The target is a bacterial protein containing a domain like the C-terminal domain of the type I restriction enzyme HindI endonuclease subunit.

Target sequence: MTFKKTEKEIIKAIVKYDEDAQKMGLSTYEYAFYTAVANNESAKELMGKDKLRELAVVLTETIRKNASIDWTIKENVRAKMKVAVKRLLRKYGYPPDMQLLATETVLKQAEKIAEEIVNND

Starting nanobody, numbered sequentially along the chain: QVQLQESGGGSVQPGGSLTLSCAASGYDENVIAMGWFRQAPGKENEGVAAITRFVGLTTYADSVKGRFTISRDNAKDTVYLRMNSLKPEDTAIYYCASLRRFYLDTSDVVYWGQGTQVTVSS

Predicted starting complex, target first:
């Protein structure tokens, strides 16, 4: 048996996510990147909430500047984005042993956001 | 709450240099950057430069790239704008600002300073 989410459960989760973003003073997209980089307790302890929040805002801007609809398909564009994200994590002092995993998590989150933009407008 | 105090404005000849300072006091968790905006006579405010709070990433308006440098002394809670190769077009009131984002957009300003006049005349 597998559970399937109902439409009501999906809507409730979206509303909760938006509320959590507002509490952090972040847009929905910025909060998505915040959760991607803050999903690591050693990163939270080493960097703190405010530095991770700044990182999330800067990641969002960096991805927007380098994103196009085809970046998830074209290897050279995706590689350029990966380099940019990894550089930011290093500049912010993200734990070195977690930088590769966090980079891939941020890129996956950016891919999800790009798919939502294409599908909705 | 954050209070901002600018200093360093004045008059210079074209090609001259000035350094503006902005001392910040207080704290607001929603502020992630500080920067400078300017308003020339009869024009709207435009962003000049911004610097992020923790790592010091910078952004500049195209019109000032290569001539202006923003920097930060976190020990003094002070932001500086070094302005070189000044032109008459740089004449404006310069405002220090604290920002919720580091985009050069007035809609992101949380606190404004009082402004300091910079005049570049031939």
């Amino acid at each position: 048996m597998t559970f399937k989410k109902t439409e009501k459960e999906i809507i409730k989760a979206i509303v909760k996510y938006d509320e959590d973003a507002q509490k952090m003073g972040l847009s929905t997209y910025e909060y998505a990147f915040y959760t991607a980089v803050a999903n690591n307790e050693s990163a939270k302890e080493l960097m703190g909430k405010d530095k991770l929040r700044e990182l999330a805002v800067v990641l969002t801007e960096t991805i927007r500047k380098n994103a196009s609809i085809d970046w998830t398909i074209k290897e050279n564009v995706r590689a350029k984005m990966k380099v940019a994200v990894k550089r930011l994590l290093r500049k912010y002092g993200y734990p070195p042993d977690m930088q590769l995993l966090a980079t891939e998590t941020v890129l996956k989150q950016a891919e999800k956001i790009a798919e939502e933009i294409v599908n909705n407008d | 709450q954050v209070q901002l105090q600018e200093s360093g404005g004045g008059s210079v000849q074209p090609g001259g240099s000035l350094t503006l300072s902005c001392a910040a006091s207080g704290y607001d968790e929603n502020v992630i950057a500080m920067g400078w905006f300017r308003q020339a006579p009869g024009k709207e405010n435009e962003g000049v430069a911004a610097i992020t709070r923790f790592v010091g990433l910078t952004t500049y308006a195209d019109s000032v790239k290569g001539r202006f440098t923003i920097s930060r002394d976190n020990a003094k809670d002070t932001v500086y704008l070094r302005m070189n190769s000044l032109k008459p077009e740089d004449t404006a009131i310069y405002y220090c600002a604290s920002l919720r984002r580091f985009y050069l957009d007035t809609s992101d300003v949380v606190y404004w300073g009082q402004g300091t006049q910079v005049t570049v005349s031939s």

All structures and binding changes here are computed predictions, and none has been confirmed by measurement.

## Design 1

We start with Arg53→Gly, Val55→Asn and Tyr103→Phe in the binder. In CDR2, Arg53 and Val55 make backbone hydrogen bonds with target Glu54, and Val55 rests against target Lys91 and Tyr92. In CDR3, Tyr103 lies on target Glu61.

This variant should bind far less tightly than the starting design, our running best. No reliable pose emerges, but glycine may loosen the loop, and asparagine may suit a greasy contact poorly.

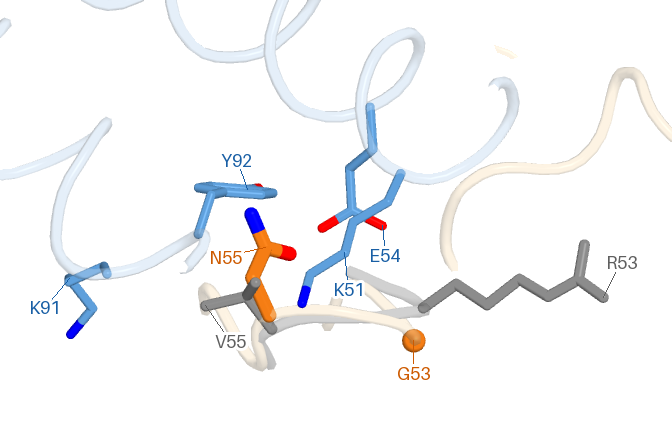
Val55→Asn and Arg53→Gly laid onto the earlier pose near target Lys51, Glu54, Lys91 and Tyr92, with old side chains gray, new ones orange and target residues blue. Throughout, dashed lines are the polar contacts of just the one model drawn; a bond that most other predictions lack is treated as absent in the text.

## Design 2

Next come Tyr27→Gly, Asn30→Arg and Phe54→Gly. In CDR1, Tyr27 hydrogen-bonds to target Asp50, while Asn30 grazes target Gly25 and Arg53. Binder Phe54 covers target Asp50, Lys51 and Glu54.

The predicted consequence is weaker binding, and the model cannot place the binder with confidence. Stripping two aromatic side chains from the interface is a plausible cause.

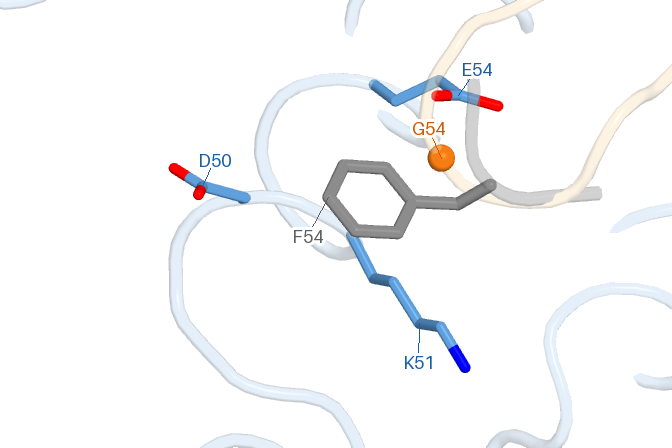
Phe54→Gly beside target Asp50, Lys51 and Glu54.

## Design 3

The swaps are Tyr27→Glu, Thr52→Val, Arg101→Lys and Phe102→Leu. Tyr27 and Thr52 hydrogen-bond to target Asp50 and Glu54, respectively. Arg101 forms a salt bridge with target Glu30, bonds to the Gly25 backbone and touches Val57. Phe102 leans on target Glu61.

The set appears to impair predicted binding severely, leaving no trustworthy pose. Valine lacks threonine's hydroxyl, and glutamate brings an acid near target Asp50. Either could hurt, as could the CDR3 swaps.

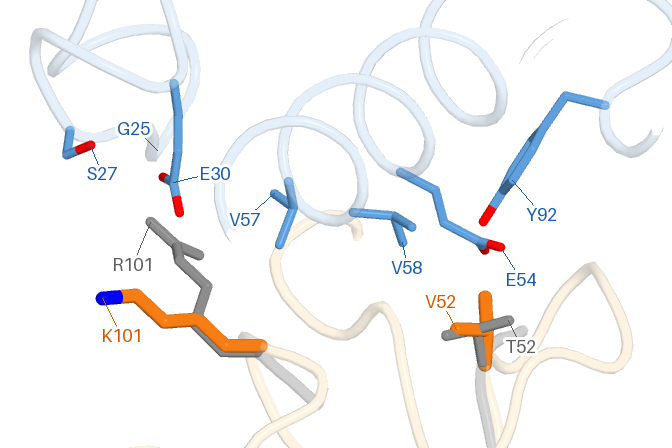
Arg101→Lys and Thr52→Val laid onto the earlier pose near target Gly25, Glu30, Glu54 and Val57.

## Design 4

Both Thr52→Glu and Leu57→Phe fall in CDR2. Thr52 nestles against target Glu54 as well as bonding to it, and Leu57 fits against target Val58, Lys91 and Tyr92.

With these swaps, predicted binding is greatly diminished, and the pose is uncertain. A carboxylate would probably repel target Glu54, and phenylalanine may be too bulky for leucine's place.

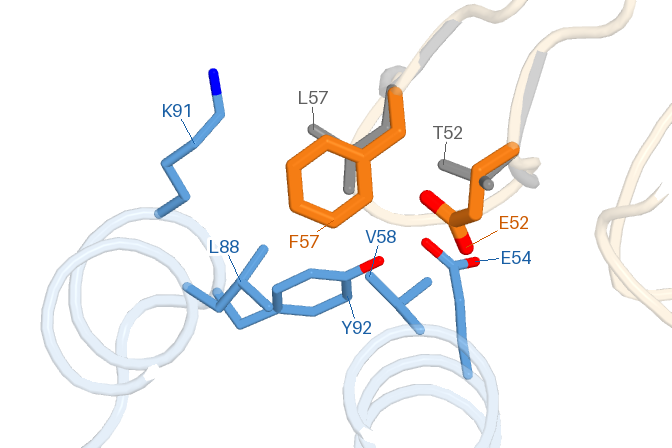
Leu57→Phe and Thr52→Glu laid onto the earlier pose near target Glu54, Val58, Lys91 and Tyr92.

## Design 5

Here we have Thr52→Ala and Arg53→Met. Both old residues bond to target Glu54, binder Arg53 through its backbone.

The variant should bind far more weakly than the running best, and again has no dependable pose. Methionine could keep a backbone bond, whereas alanine cannot replace a hydroxyl, so I suspect position 52.

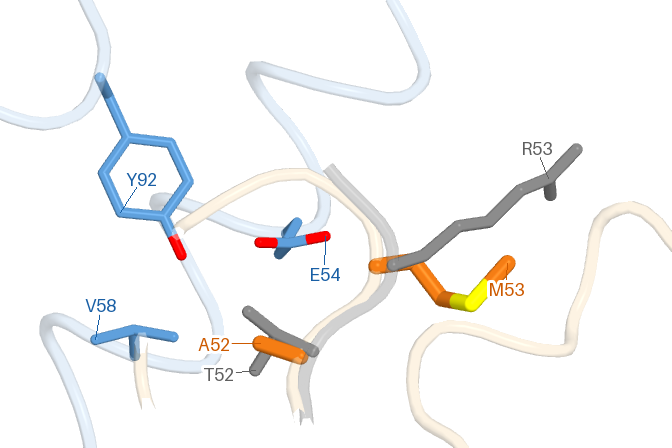
Thr52→Ala and Arg53→Met laid onto the earlier pose near target Glu54, Val58 and Tyr92.

## Design 6

This design pairs Asn30→His with Val55→Ala. Asn30 only brushes target Gly25 and Arg53, while Val55 has its backbone bond to target Glu54 and touches Lys91 and Tyr92.

Here the prediction is that binding improves, and this becomes the running best. His30 hydrogen-bonds to the target's Lys23 backbone and settles on Gly25. Ala55 keeps valine's contacts, and binder Ile32 now reaches target Glu54. Histidine may supply a new anchor while alanine allows a closer fit, but their effects cannot be separated.

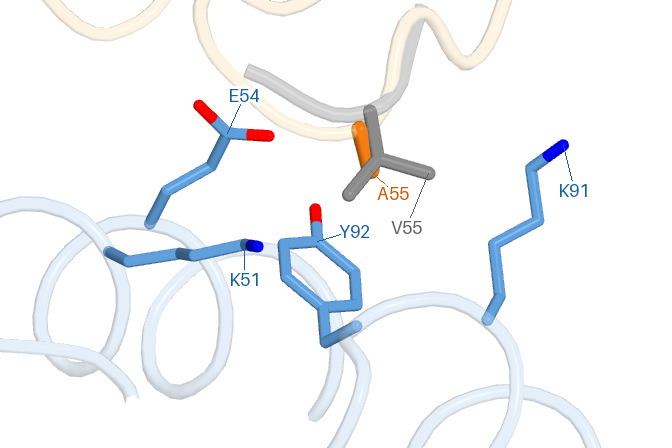
Val55→Ala beside target Lys51, Glu54, Lys91 and Tyr92.

## Design 7

Now come Ile32→Val and Tyr103→Arg. Ile32 sits against target Glu54 and Val57, and Tyr103 against target Glu61.

The pair appears to improve binding in the model, so both swaps carry forward. Val32 preserves isoleucine's contacts, and Arg103 stays on target Glu61. Opposite charges probably help there, even with target Arg64 nearby. Binder Arg101 loses its bond to target Gly25 and binder Glu29 approaches target Asp50, so the contacts explain the gain only partly.

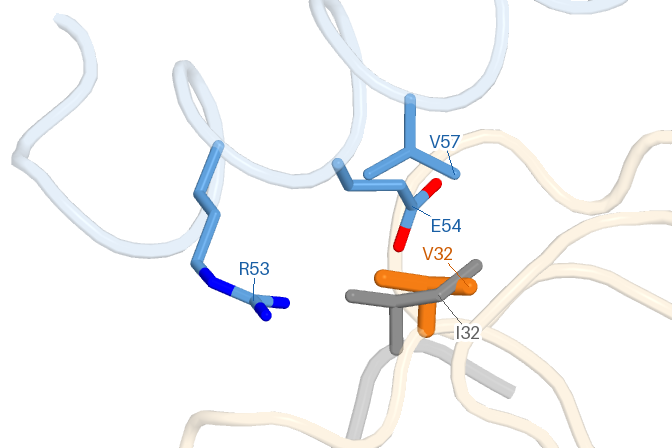
Ile32→Val beside target Arg53, Glu54 and Val57.

## Design 8

The swaps are Arg53→Ile, Asp105→Arg and Ser107→Arg. Binder Arg53 contributes its backbone bond to target Glu54, and the two CDR3 residues have no lasting contact.

With these in place, predicted binding is enhanced, giving a new running best. Ile53 keeps the backbone bond. Arg105 forms a salt bridge with target Asp121, which Arg107 grazes, and Arg103 now bridges to target Glu61. Arg101 slips off target Val57. A more positive CDR3 likely suits these acidic residues.

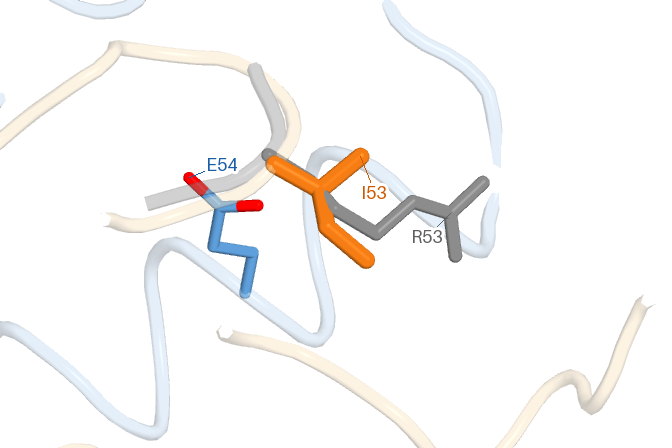
Arg53→Ile beside target Glu54.

## Design 9

This one combines Asp28→Ala, Val31→Ala, Arg100→Asn and Val110→Leu. Arg100 brushes target Val57, and the others make no persistent contact.

The variant should bind more tightly than the running best, which it replaces. Ala31 and Asn100 just reach target Arg53, while binder Glu29 loses its backbone bond to that residue and Arg103 stops resting on target Arg64. These contacts do not explain the gain, though removing a positive charge near target Arg53 might help.

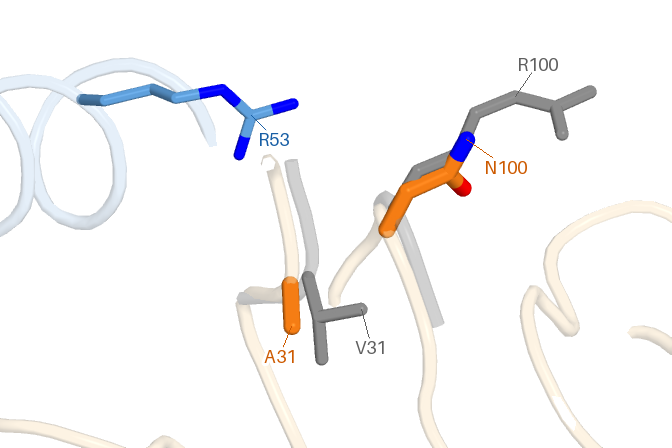
Arg100→Asn and Val31→Ala beside target Arg53.

## Design 10

Next are Phe54→Tyr, Leu57→Ala and Arg101→Gly. Phe54 covers target Asp50, Lys51 and Glu54, and Leu57 meets target Val58, Lys91 and Tyr92. Arg101 holds target Glu30 and, once more, the Gly25 backbone.

The computed result is poorer binding, so the running best stands. Tyr54 retains phenylalanine's contacts, but Ala57 scarcely reaches the target, Gly101 gives up the salt bridge and hydrogen bond, and Tyr27 releases target Asp50. The two truncations probably cost more than new contacts elsewhere, such as binder Thr59 with target Lys65, repay.

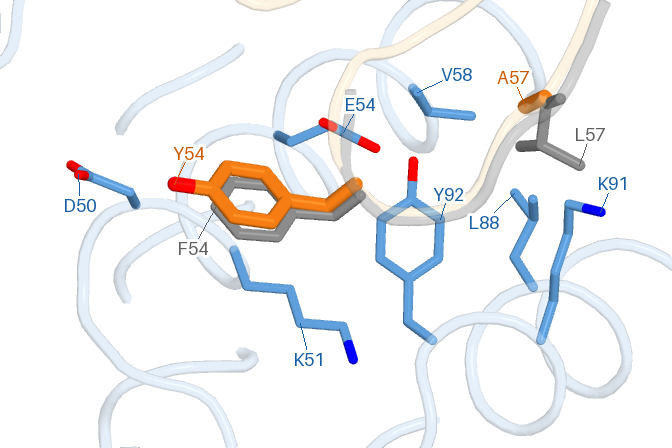
Phe54→Tyr and Leu57→Ala beside target Asp50, Lys51, Glu54, Val58, Lys91 and Tyr92.

## Design 11

Here the swaps are Tyr27→Gly, Ala55→Leu and Phe102→Ser. Tyr27 bonds to target Asp50, and Ala55 bonds to target Glu54 and touches Tyr92. Phe102 by now only skims target Val57, Val58 and Glu61.

Together they appear to impair predicted binding and are dropped. Gly27 loses contact, and Ser102 remains marginal. Leu55 reaches target Lys91, but binder Leu57 comes away from both Lys91 and Tyr92, suggesting that the larger residue crowds its neighbour.

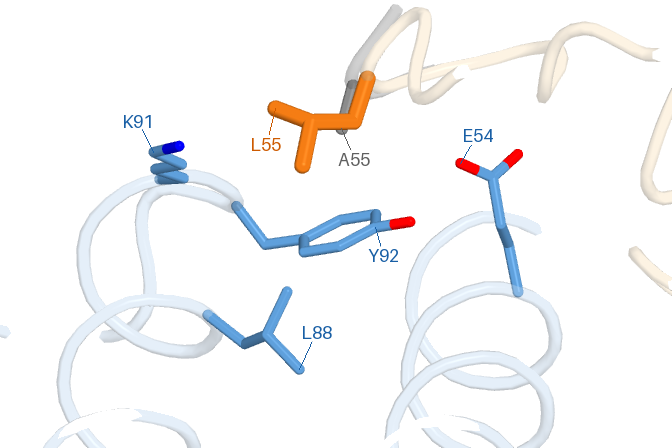
Ala55→Leu beside target Glu54, Leu88, Lys91 and Tyr92.

## Design 12

Ala55→Leu returns, this time with Ala31→Asp. Ala55 lies against target Tyr92, and Ala31 grazes target Arg53.

In their presence, modelled binding is diminished relative to the running best. Asp31 makes no salt bridge with target Arg53. Leu55 again gains target Lys91 as Leu57 loses it, while Tyr27 lets go of target Asp50 and Val32 of target Glu54. The repeat strengthens the case for crowding at position 55, without proving it.

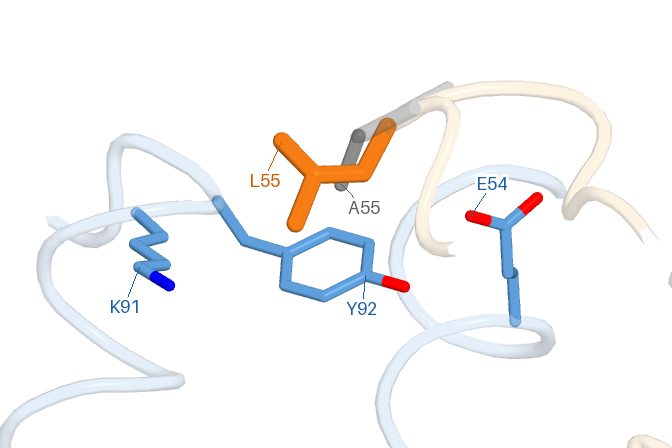
Ala55→Leu beside target Glu54, Lys91 and Tyr92.

## Design 13

Now we have Phe54→Met, Arg103→Asp and Arg105→Tyr. Phe54 spans target Asp50, Lys51 and Glu54. Arg103 pairs with target Glu61, and Arg105 now bonds to the target's Asp121 backbone.

This variant should bind less tightly than the running best. Neither Asp103 nor Tyr105 holds a contact, Met54 misses target Asp50, and the Tyr27–Asp50 and Val32–Glu54 contacts disappear. Replacing two positive charges near target acids, one with a negative charge, is the likeliest cause.

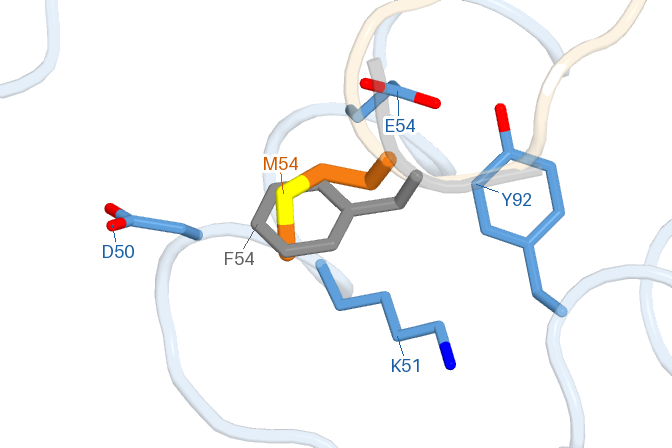
Phe54→Met beside target Asp50, Lys51, Glu54 and Tyr92.

## Design 14

The swaps are His30→Phe, Ile53→Leu and Phe54→His. His30 bonds to the target's Lys23 backbone, lies on Met24, Gly25 and Arg53, and makes a backbone bond with that arginine. Ile53 and Phe54 make backbone bonds with target Glu54, and the ring of Phe54 extends to Asp50.

The prediction is that binding holds about level, and the running best stays. Phe30 trades the bond to target Lys23 for packing against it. The CDR2 backbone bonds survive, although His54 misses target Asp50. Keeping similar shapes probably preserves most of the fit.

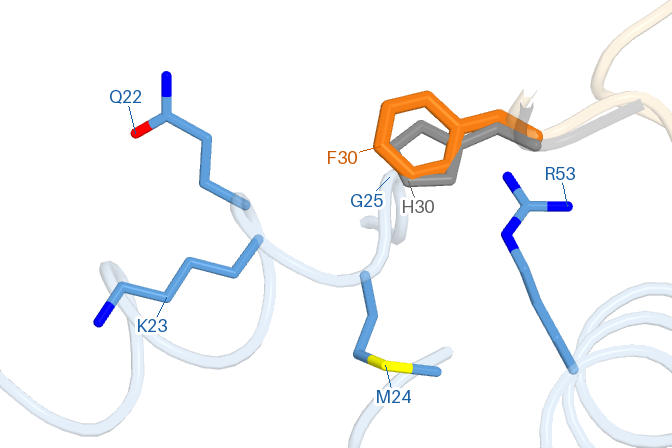
His30→Phe beside target Lys23, Met24, Gly25 and Arg53.

## Design 15

Ile53→Leu now accompanies Arg103→Ser. Ile53 has its backbone bond to target Glu54, and Arg103 its salt bridge to target Glu61.

The pair appears to weaken predicted binding and is set aside. Leu53 keeps its bond, but Ser103 loses contact. Arg105 takes over the bridge to target Glu61, while the Tyr27–Asp50 and Val32–Glu54 contacts lapse. Since Leu53 was tolerated in design 14, losing Arg103 is the more probable cause.

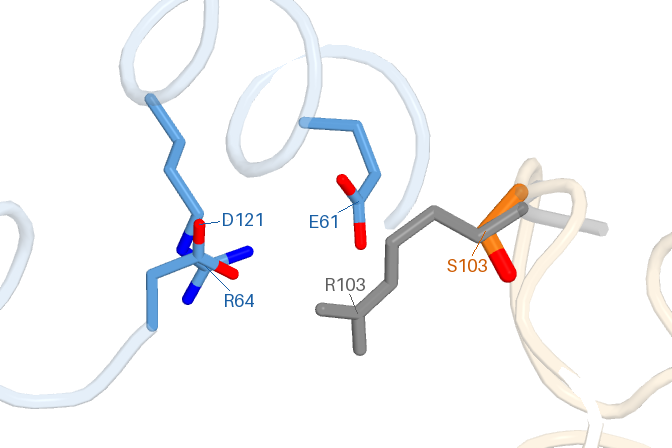
Arg103→Ser beside target Glu61, Arg64 and Asp121.

## Design 16

This design combines Thr52→Arg, Phe54→Leu, Asn100→Ser and Phe102→Tyr. Thr52 and Phe54 both bond to and lie against target Glu54. Asn100 and Phe102 touch only lightly, around target Val57.

With these swaps, predicted binding is sharply diminished, and no convincing pose remains. Arginine's charge should suit target Glu54, but it probably cannot fit where threonine sits, and the other swaps may contribute.

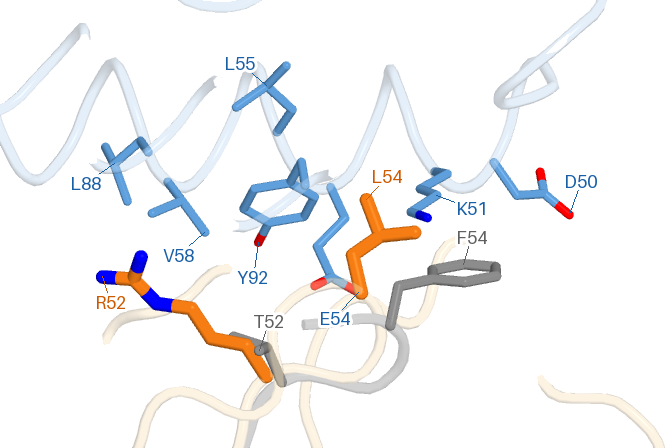
Phe54→Leu and Thr52→Arg laid onto the earlier pose near target Asp50, Lys51, Glu54 and Tyr92.

## What the target wants

The best overall is design 9, which accumulates the swaps of designs 6 through 9. It has a confidently modelled interface and is predicted to bind far better than the start.

Final sequence: QVQLQESGGGSVQPGGSLTLSCAASGYAEHAVAMGWFRQAPGKENEGVAAITIFAGLTTYADSVKGRFTISRDNAKDTVYLRMNSLKPEDTAIYYCASLNRFRLRTRDVLYWGQGTQVTVSS

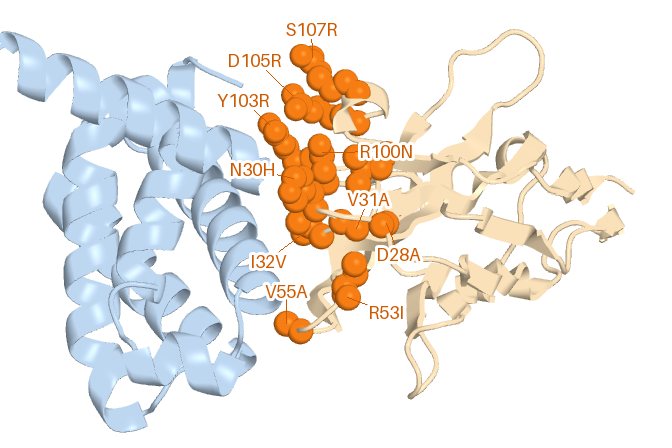
The final complex, with the target pale blue, the binder pale orange and side chains that differ from the start as orange spheres.

The predictions favor a CDR2 that grips target Glu54 through Thr52 and the backbone of binder residues 53 to 55. Every design replacing Thr52 loses its pose, although other swaps always come along. Position 53 accepts isoleucine or leucine, and a ring suits position 54. Alanine at 55 appears to leave Leu57 room against target Val58, Lys91 and Tyr92.

In CDR1, they favor Tyr27 bonded to target Asp50, a ring at position 30 over the target's Lys23 to Gly25 stretch, and a compact hydrophobic residue at 32. In CDR3, they favor arginines at 101, 103 and 105, facing target Glu30, Glu61 and Asp121.

Because the swaps come in groups, the warnings are inferences too: avoid disturbing Thr52, putting leucine at 55, trimming Tyr27, Phe54 or Leu57 to tiny residues, or taking those three arginines away from the target's acids.